Interviewer: How does a nanobody grip a site that mixes greasy side chains, exposed loop backbone and both kinds of charge? That is the problem posed by this HxlR family transcriptional regulator from Rivihabitans pingtungensis.

The target is: MSASPCTSACPVQTVVDLIQGKWTPQILRALLPGMCRFTCLRRQLPGISAKVLSQRLRELEAQGLLLRTVLPCVPPAVEYRLSASGAELADLLGSLYHFGVRHLNQHTRYAA

The starting nanobody is: EVQLVESGGGLVQAGGSLRLSCVASGITVSKSYLAWYRQPPGNERDWVATIGPNIILYADSVKGRFTVSRDNAKNTLYLQMNSLEPEDTATYYCWDSANNIWGQGTLVTVSS

Structure prediction before any mutation:
Amino acid sequence: MSASPCTSACPVQTVVDLIQGKWTPQILRALLPGMCRFTCLRRQLPGISAKVLSQRLRELEAQGLLLRTVLPCVPPAVEYRLSASGAELADLLGSLYHFGVRHLNQHTRYAA
Amino acid sequence: EVQLVESGGGLVQAGGSLRLSCVASGITVSKSYLAWYRQPPGNERDWVATIGPNIILYADSVKGRFTVSRDNAKNTLYLQMNSLEPEDTATYYCWDSANNIWGQGTLVTVSS
């Protein structure tokens, strides 16, 4: 039936919903170079609380966008990396970033 | 099965250049997110550069001196290293993010 257009018709909206949480795009982009531990991510994302970062990492893992590996050391260490789909999404976010820079330069700001 | 084989390492004088290769099998380099890492003697692995279908990223310490490229016909990733410094001495690895696969490494020694 045509009563559910957003859930049946718009893969783009599904992706927008995945990335609209505060810090979500930044976390995905921070992992695009390679794997990071929790403290490495906090260092790259000044201002994020441990609680928020932990919550976002769990959400992204549940969505299949990142992978968590527990290393067999003492004490145990955890590494995060992007899944194949997570890396693809983080790459696409770079294109969104570049569009945003061009758009802002045309409409709001002096050329730097 | 994914395999990565690095080559091209050696001894070089400061200011010199080397080109490293990473031959891949089991993946298509042009469609993959691949990274160069390096491990200096007695230290942890450090990220150097990442290449994906639409993106190339460099660590600040190598930006302007190192260039990542690929040859799709040979399914090979390259790292061109110019203006080498003793601090660039390390074993260089390529890494496949999606499968978490590392190559065996190739040693680069930069003498003063």

Designer: The structures here are predicted, and every verdict on binding is computed from them, not measured. Numbering runs sequentially along each chain, not by an antibody scheme.

The binder's Tyr37, Trp47 and Thr50 hydrogen-bond to the backbone of the target's Pro33 to Met35 loop. CDR1 and CDR2 reach the helical Leu32 and Asp91, while CDR3 meets Arg81 on a target strand.

Interviewer: What happens with aspartate in place of the binder's Asn100?

Designer: The modelled interaction gets much weaker. Asn100, in CDR3, rests against the target's Arg81. An acid might seem a natural partner for arginine, but no reliable pose emerges to explain the loss.

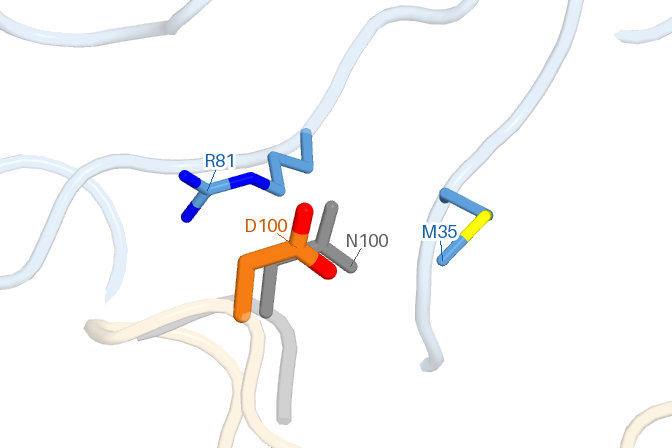
Aspartate in place of Asn100 near the target's Met35 and Arg81, with the old side chain gray, the new one orange and the target blue. Here and below, any dashes link polar atoms that lie close in one sampled model; the discussion ignores those that don't recur across predictions.

Interviewer: And tyrosine in place of Leu57, in CDR2?

Designer: It comes out behind in the prediction. Leucine touches the target's Leu32 and Pro33; tyrosine gains a hydrogen bond to Arg29 but leaves Pro33. The binder's Ile55 and Trp95 lose contacts too, suggesting that the ring disturbs the fit.

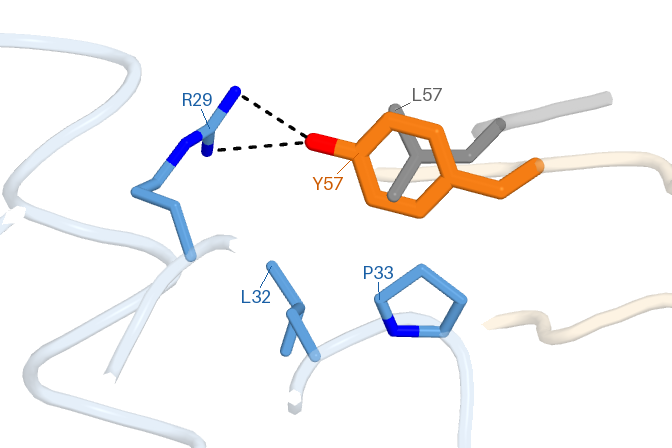
Tyrosine in place of Leu57, with the target's Arg29, Leu32 and Pro33.

Interviewer: What about aspartate in place of Ser97, in CDR3?

Designer: That falls far behind in the prediction. Serine makes a backbone hydrogen bond with the target's Arg81, while the variant has no dependable pose. Burying a charge there may be costly.

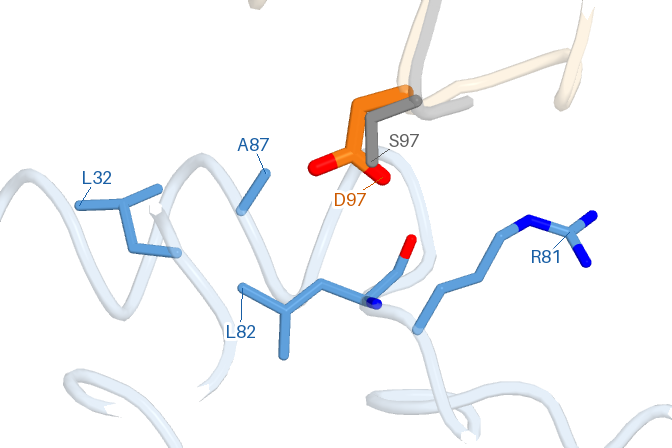
Aspartate in place of Ser97, overlaid on the earlier pose, with the target's Leu32, Arg81, Leu82 and Ala87.

Interviewer: Suppose we put phenylalanine in place of Tyr33 and valine in place of Thr50?

Designer: The modelled interaction gets far weaker, and the pose becomes uncertain. Both replacements remove a hydroxyl. Tyr33 hydrogen-bonds to the target's Asp91 and Thr50 to the backbone of Pro33, so either loss could matter.

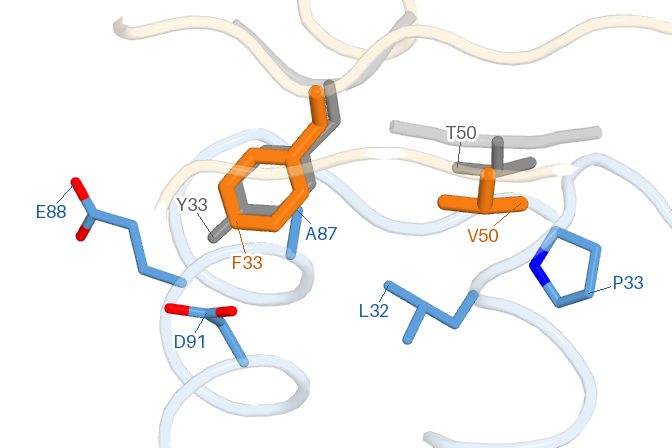
Phenylalanine in place of Tyr33 and valine in place of Thr50, with the target's Leu32, Pro33 and Asp91.

Interviewer: In CDR2, how about glutamine in place of Asn54 with threonine in place of Ile55?

Designer: The prediction is about level, so the working design stays. Glutamine only grazes the target's Asp91, as asparagine does. Threonine trades packing against Asp91 for a hydrogen bond, perhaps an even exchange.

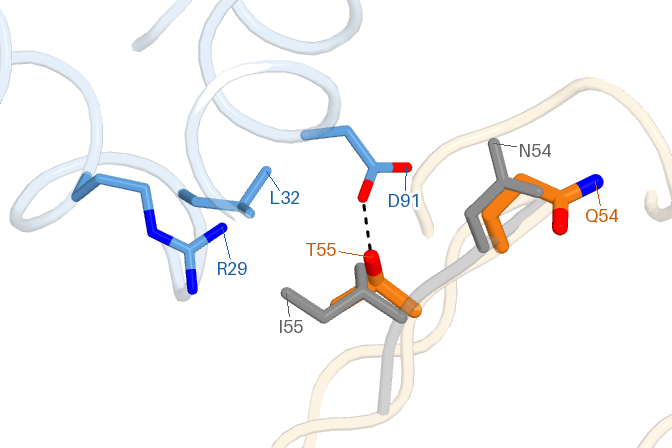
Glutamine in place of Asn54 and threonine in place of Ile55, with the target's Arg29, Leu32 and Asp91.

Interviewer: And glutamine in place of Ser97?

Designer: The modelled interaction gets stronger, and this becomes the working design. The backbone hydrogen bond with the target's Arg81 persists. A longer, neutral polar side chain may fill the space better, though the contacts don't show why.

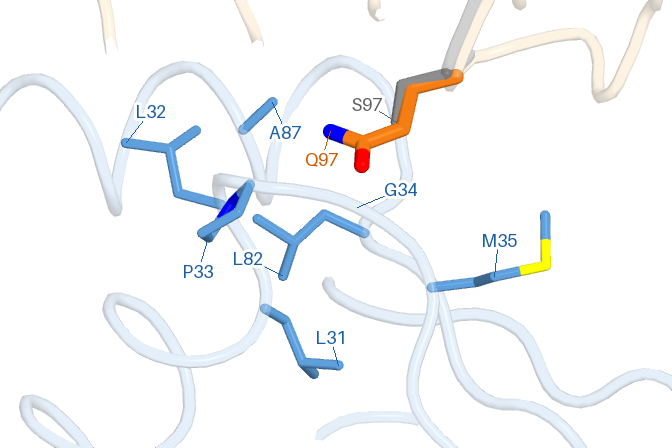
Glutamine in place of Ser97, with the target's Leu31 to Met35, Leu82 and Ala87.

Interviewer: What follows from valine in place of Ile55 and isoleucine in place of Gln97?

Designer: A much weaker modelled interaction. Ile55 now lies against the target's Leu32 and Asp91, and Gln97 bonds with Arg81 through backbone. Without a trustworthy pose, this round cannot separate the two replacements.

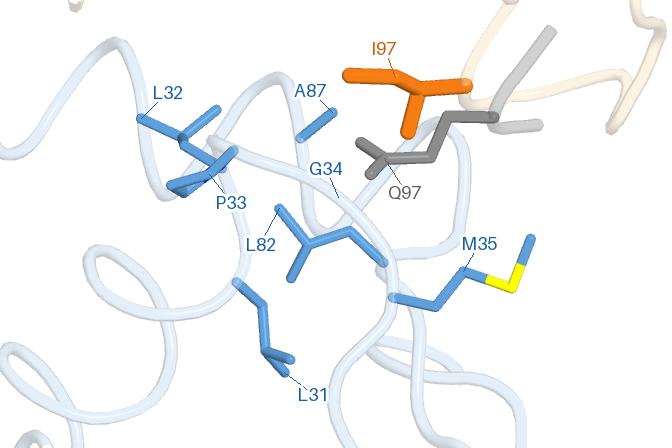
Isoleucine in place of Gln97, with the target's Leu31 to Met35, Leu82 and Ala87.

Interviewer: What about threonine in place of Trp95, in CDR3?

Designer: It comes out far behind in the prediction, with no settled pose. The indole spans the target's Gly34, Met35 and Arg81, a surface threonine is probably too small to cover.

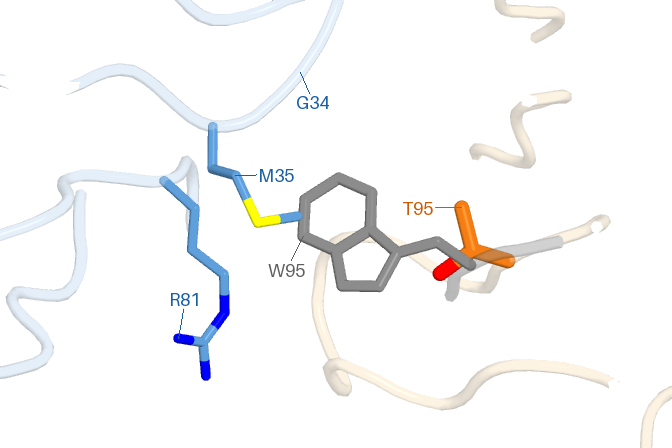
Threonine in place of Trp95, with the target's Gly34, Met35 and Arg81.

Interviewer: And leucine in place of Asn54?

Designer: The modelled interaction gets weaker. Asparagine hardly reaches the target's Asp91, whereas leucine packs against Asp91 and Leu92 and adds a backbone hydrogen bond. Those gains leave the decline unexplained.

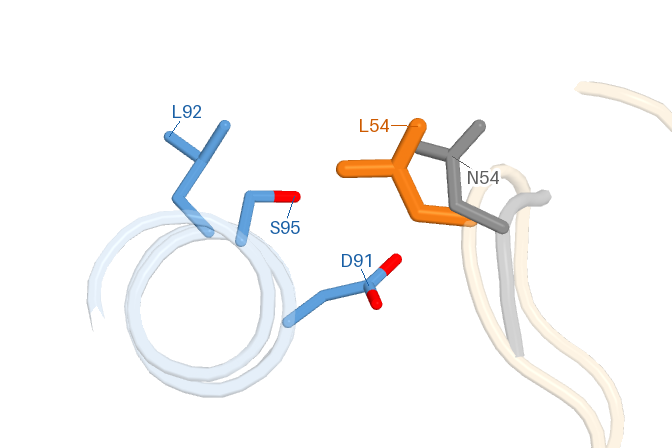
Leucine in place of Asn54, with the target's Asp91, Leu92 and Ser95.

Interviewer: How does tyrosine in place of Asn100 fare?

Designer: It lands behind in the prediction. The ring keeps the contact with the target's Arg81 and adds Met35 and Thr69, so touching more surface is evidently no guarantee of improvement.

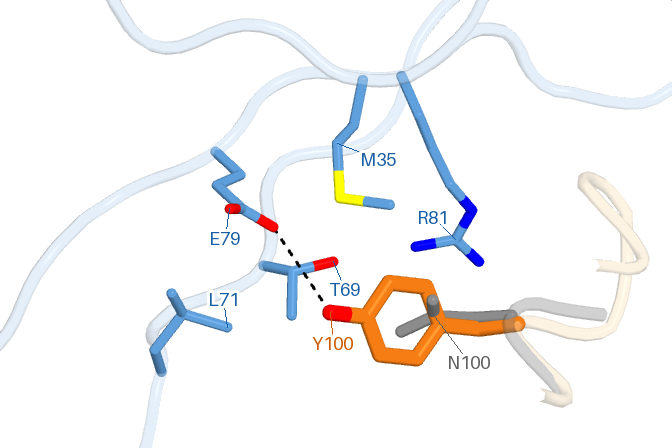
Tyrosine in place of Asn100, with the target's Met35, Thr69 and Arg81.

Interviewer: What about leucine in place of Pro53 with valine in place of Ile55?

Designer: The pair comes out ahead in the prediction and joins Gln97 in the working design. Proline only brushes the target's Asp91; Leu53 forms a backbone hydrogen bond with it, as does Asn54, which now packs there too. Val55 keeps isoleucine's contacts with Leu32 and Asp91. Removing proline frees a backbone NH and may let CDR2 settle, though neither replacement is tested alone.

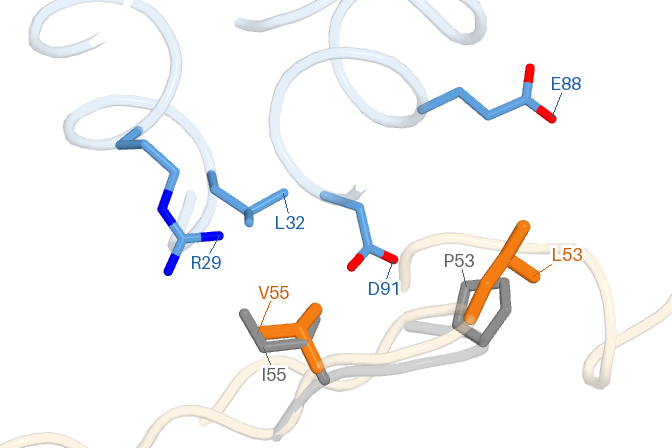
Leucine in place of Pro53 and valine in place of Ile55, with the target's Leu32, Glu88 and Asp91.

Interviewer: And arginine in place of the binder's Ala35, with asparagine in place of Leu57?

Designer: The modelled interaction gets much weaker, leaving no credible pose. Ala35, in CDR1, just skims the target's Pro33. Arginine could crowd that loop, or asparagine could forfeit leucine's nonpolar contact with Leu32 and Pro33.

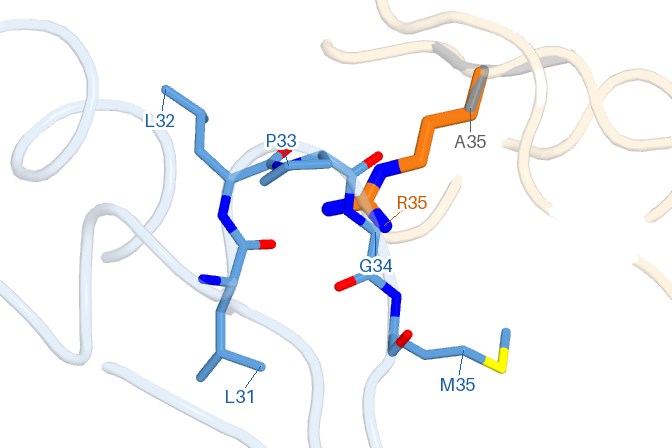
Arginine in place of Ala35, overlaid on the earlier pose, with the target's Leu31 to Met35.

Interviewer: Suppose we put proline in place of Leu53 and phenylalanine in place of Gln97?

Designer: That drops far behind in the prediction, without a reliable pose. Proline probably undoes the backbone bond to the target's Asp91. Earlier designs dock with proline, though, which casts suspicion on the bulky ring near Arg81.

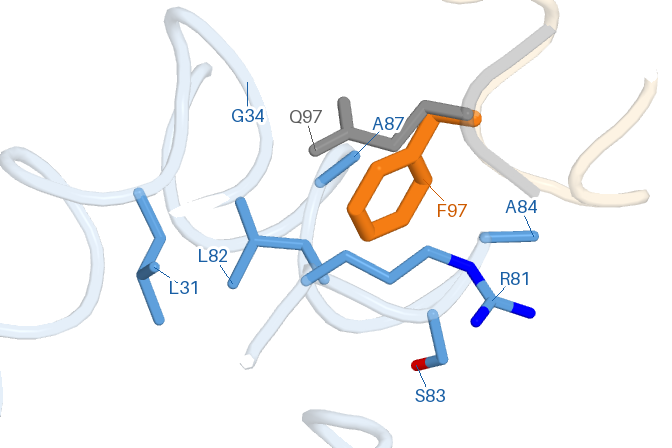
Phenylalanine in place of Gln97, overlaid on the earlier pose, with the target's Leu31, Gly34 and Arg81 to Ala84.

Interviewer: In CDR3, what about asparagine in place of Ala98 and isoleucine in place of Asn100?

Designer: Together they make the modelled interaction far weaker. Ala98 sits against the target's Ala84, and Asn100 against Arg81. Either may be a snug fit, but the pose is too uncertain to tell.

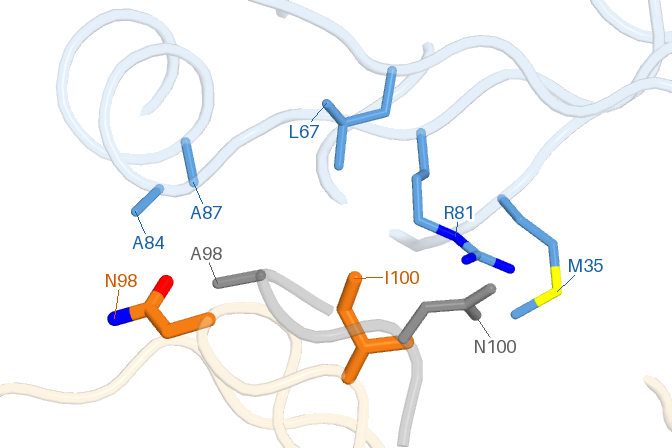
Asparagine in place of Ala98 and isoleucine in place of Asn100, with the target's Arg81, Ala84 and Ala87.

Interviewer: And histidine in place of Tyr33?

Designer: It comes out behind in the prediction. Histidine still touches the target's Ala87 and hydrogen-bonds to Asp91, and the binder's Asn54 gains a bond there. But the smaller ring loses Leu32 and Glu88, suggesting that tyrosine's packing matters.

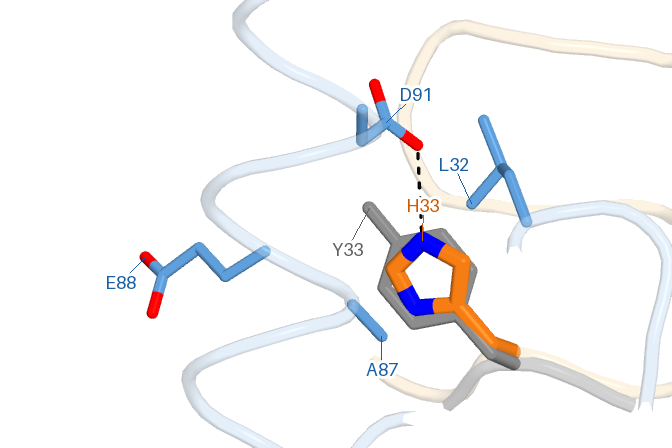
Histidine in place of Tyr33, with the target's Leu32, Ala87, Glu88 and Asp91.

Interviewer: What does asparagine in place of Val55 do?

Designer: The modelled interaction gets much weaker. Asparagine hydrogen-bonds to the target's Asp91 and Ser95 but abandons Leu32. The binder's Tyr33 loses both Leu32 and its bond to Asp91, and Tyr37 shifts its bond from Met35 to Pro33. The new bonds seem to displace a better arrangement.

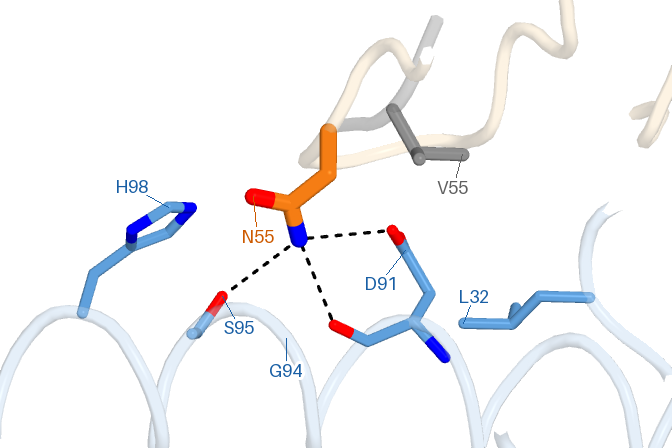
Asparagine in place of Val55, with the target's Leu32, Asp91 and Ser95.

Interviewer: And asparagine in place of Val55 with tryptophan in place of Gln97?

Designer: Far behind in the prediction again. No dependable pose preserves the contacts with the target's Leu32, Asp91 or Arg81. Asparagine alone is already costly, so this says little about tryptophan.

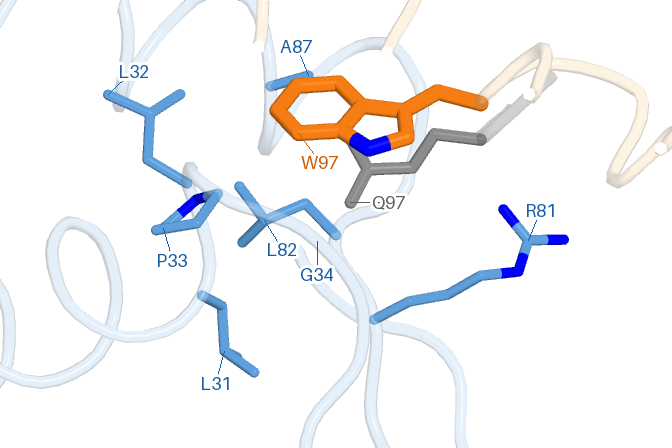
Tryptophan in place of Gln97, with the target's Leu31 to Gly34, Arg81 and Leu82.

Interviewer: How about isoleucine in place of Thr50 and tryptophan in place of Leu53?

Designer: The modelled interaction gets far weaker, and docking is uncertain. Isoleucine cannot supply threonine's side-chain bond to the target's Pro33 backbone, and tryptophan might upset CDR2 beside Asp91. Either could be responsible.

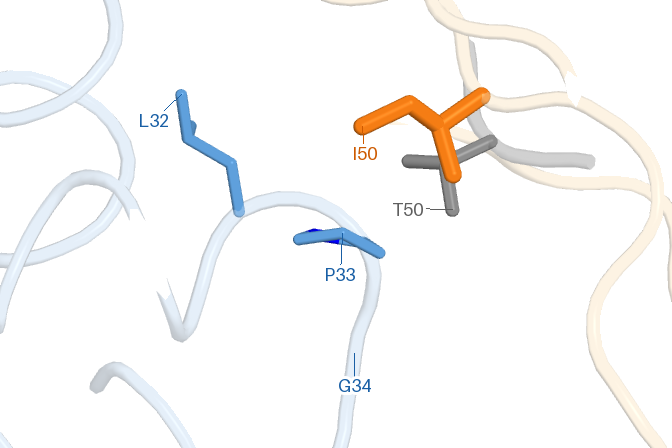
Isoleucine in place of Thr50, with the target's Leu32, Pro33 and Gly34.

Interviewer: And serine in place of Trp95 with arginine in place of Gln97?

Designer: This comes out far behind in the prediction, lacking a convincing pose. Serine removes the ring covering the target's Gly34, Met35 and Arg81, which could suffice, judging by threonine. Arginine also brings positive charge toward Arg81.

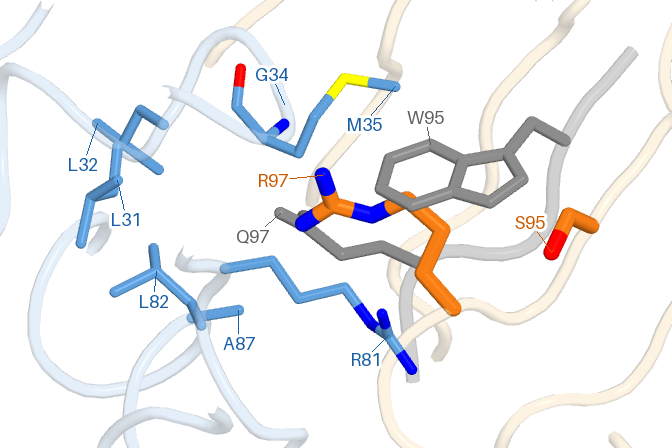
Serine in place of Trp95 and arginine in place of Gln97, with the target's Gly34, Met35 and Arg81.

Interviewer: Which design is best overall?

Designer: The working design carrying Leu53, Val55 and Gln97. It comes out far ahead of the start in the prediction, though its interface is only moderately certain.

Its sequence is: EVQLVESGGGLVQAGGSLRLSCVASGITVSKSYLAWYRQPPGNERDWVATIGLNVILYADSVKGRFTVSRDNAKNTLYLQMNSLEPEDTATYYCWDQANNIWGQGTLVTVSS

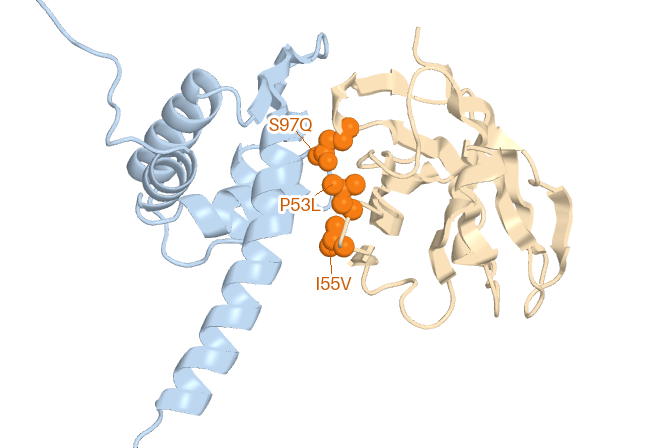
The final complex, with the target pale blue, the binder pale orange and the changed side chains as orange spheres.

Interviewer: What does this target want from a binder?

Designer: The predictions favor broad aromatics at the binder's positions 33 and 95: tyrosine for the target's Leu32 and Asp91, and tryptophan across Gly34, Met35 and Arg81. They keep Tyr37, Trp47 and Thr50 bonding to the target's loop backbone, with Trp102 against Met35.

In CDR2, they favor leucine at 53 paired with compact valine at 55, presenting backbone to Asp91, alongside Asn54 and a nonpolar Leu57. In CDR3, they prefer neutral amides at 97 and 100.

They disfavor aspartate at either of those positions, a small residue at 95, and extra hydrogen bonds bought at the expense of packing on the target's Leu32 and Pro33.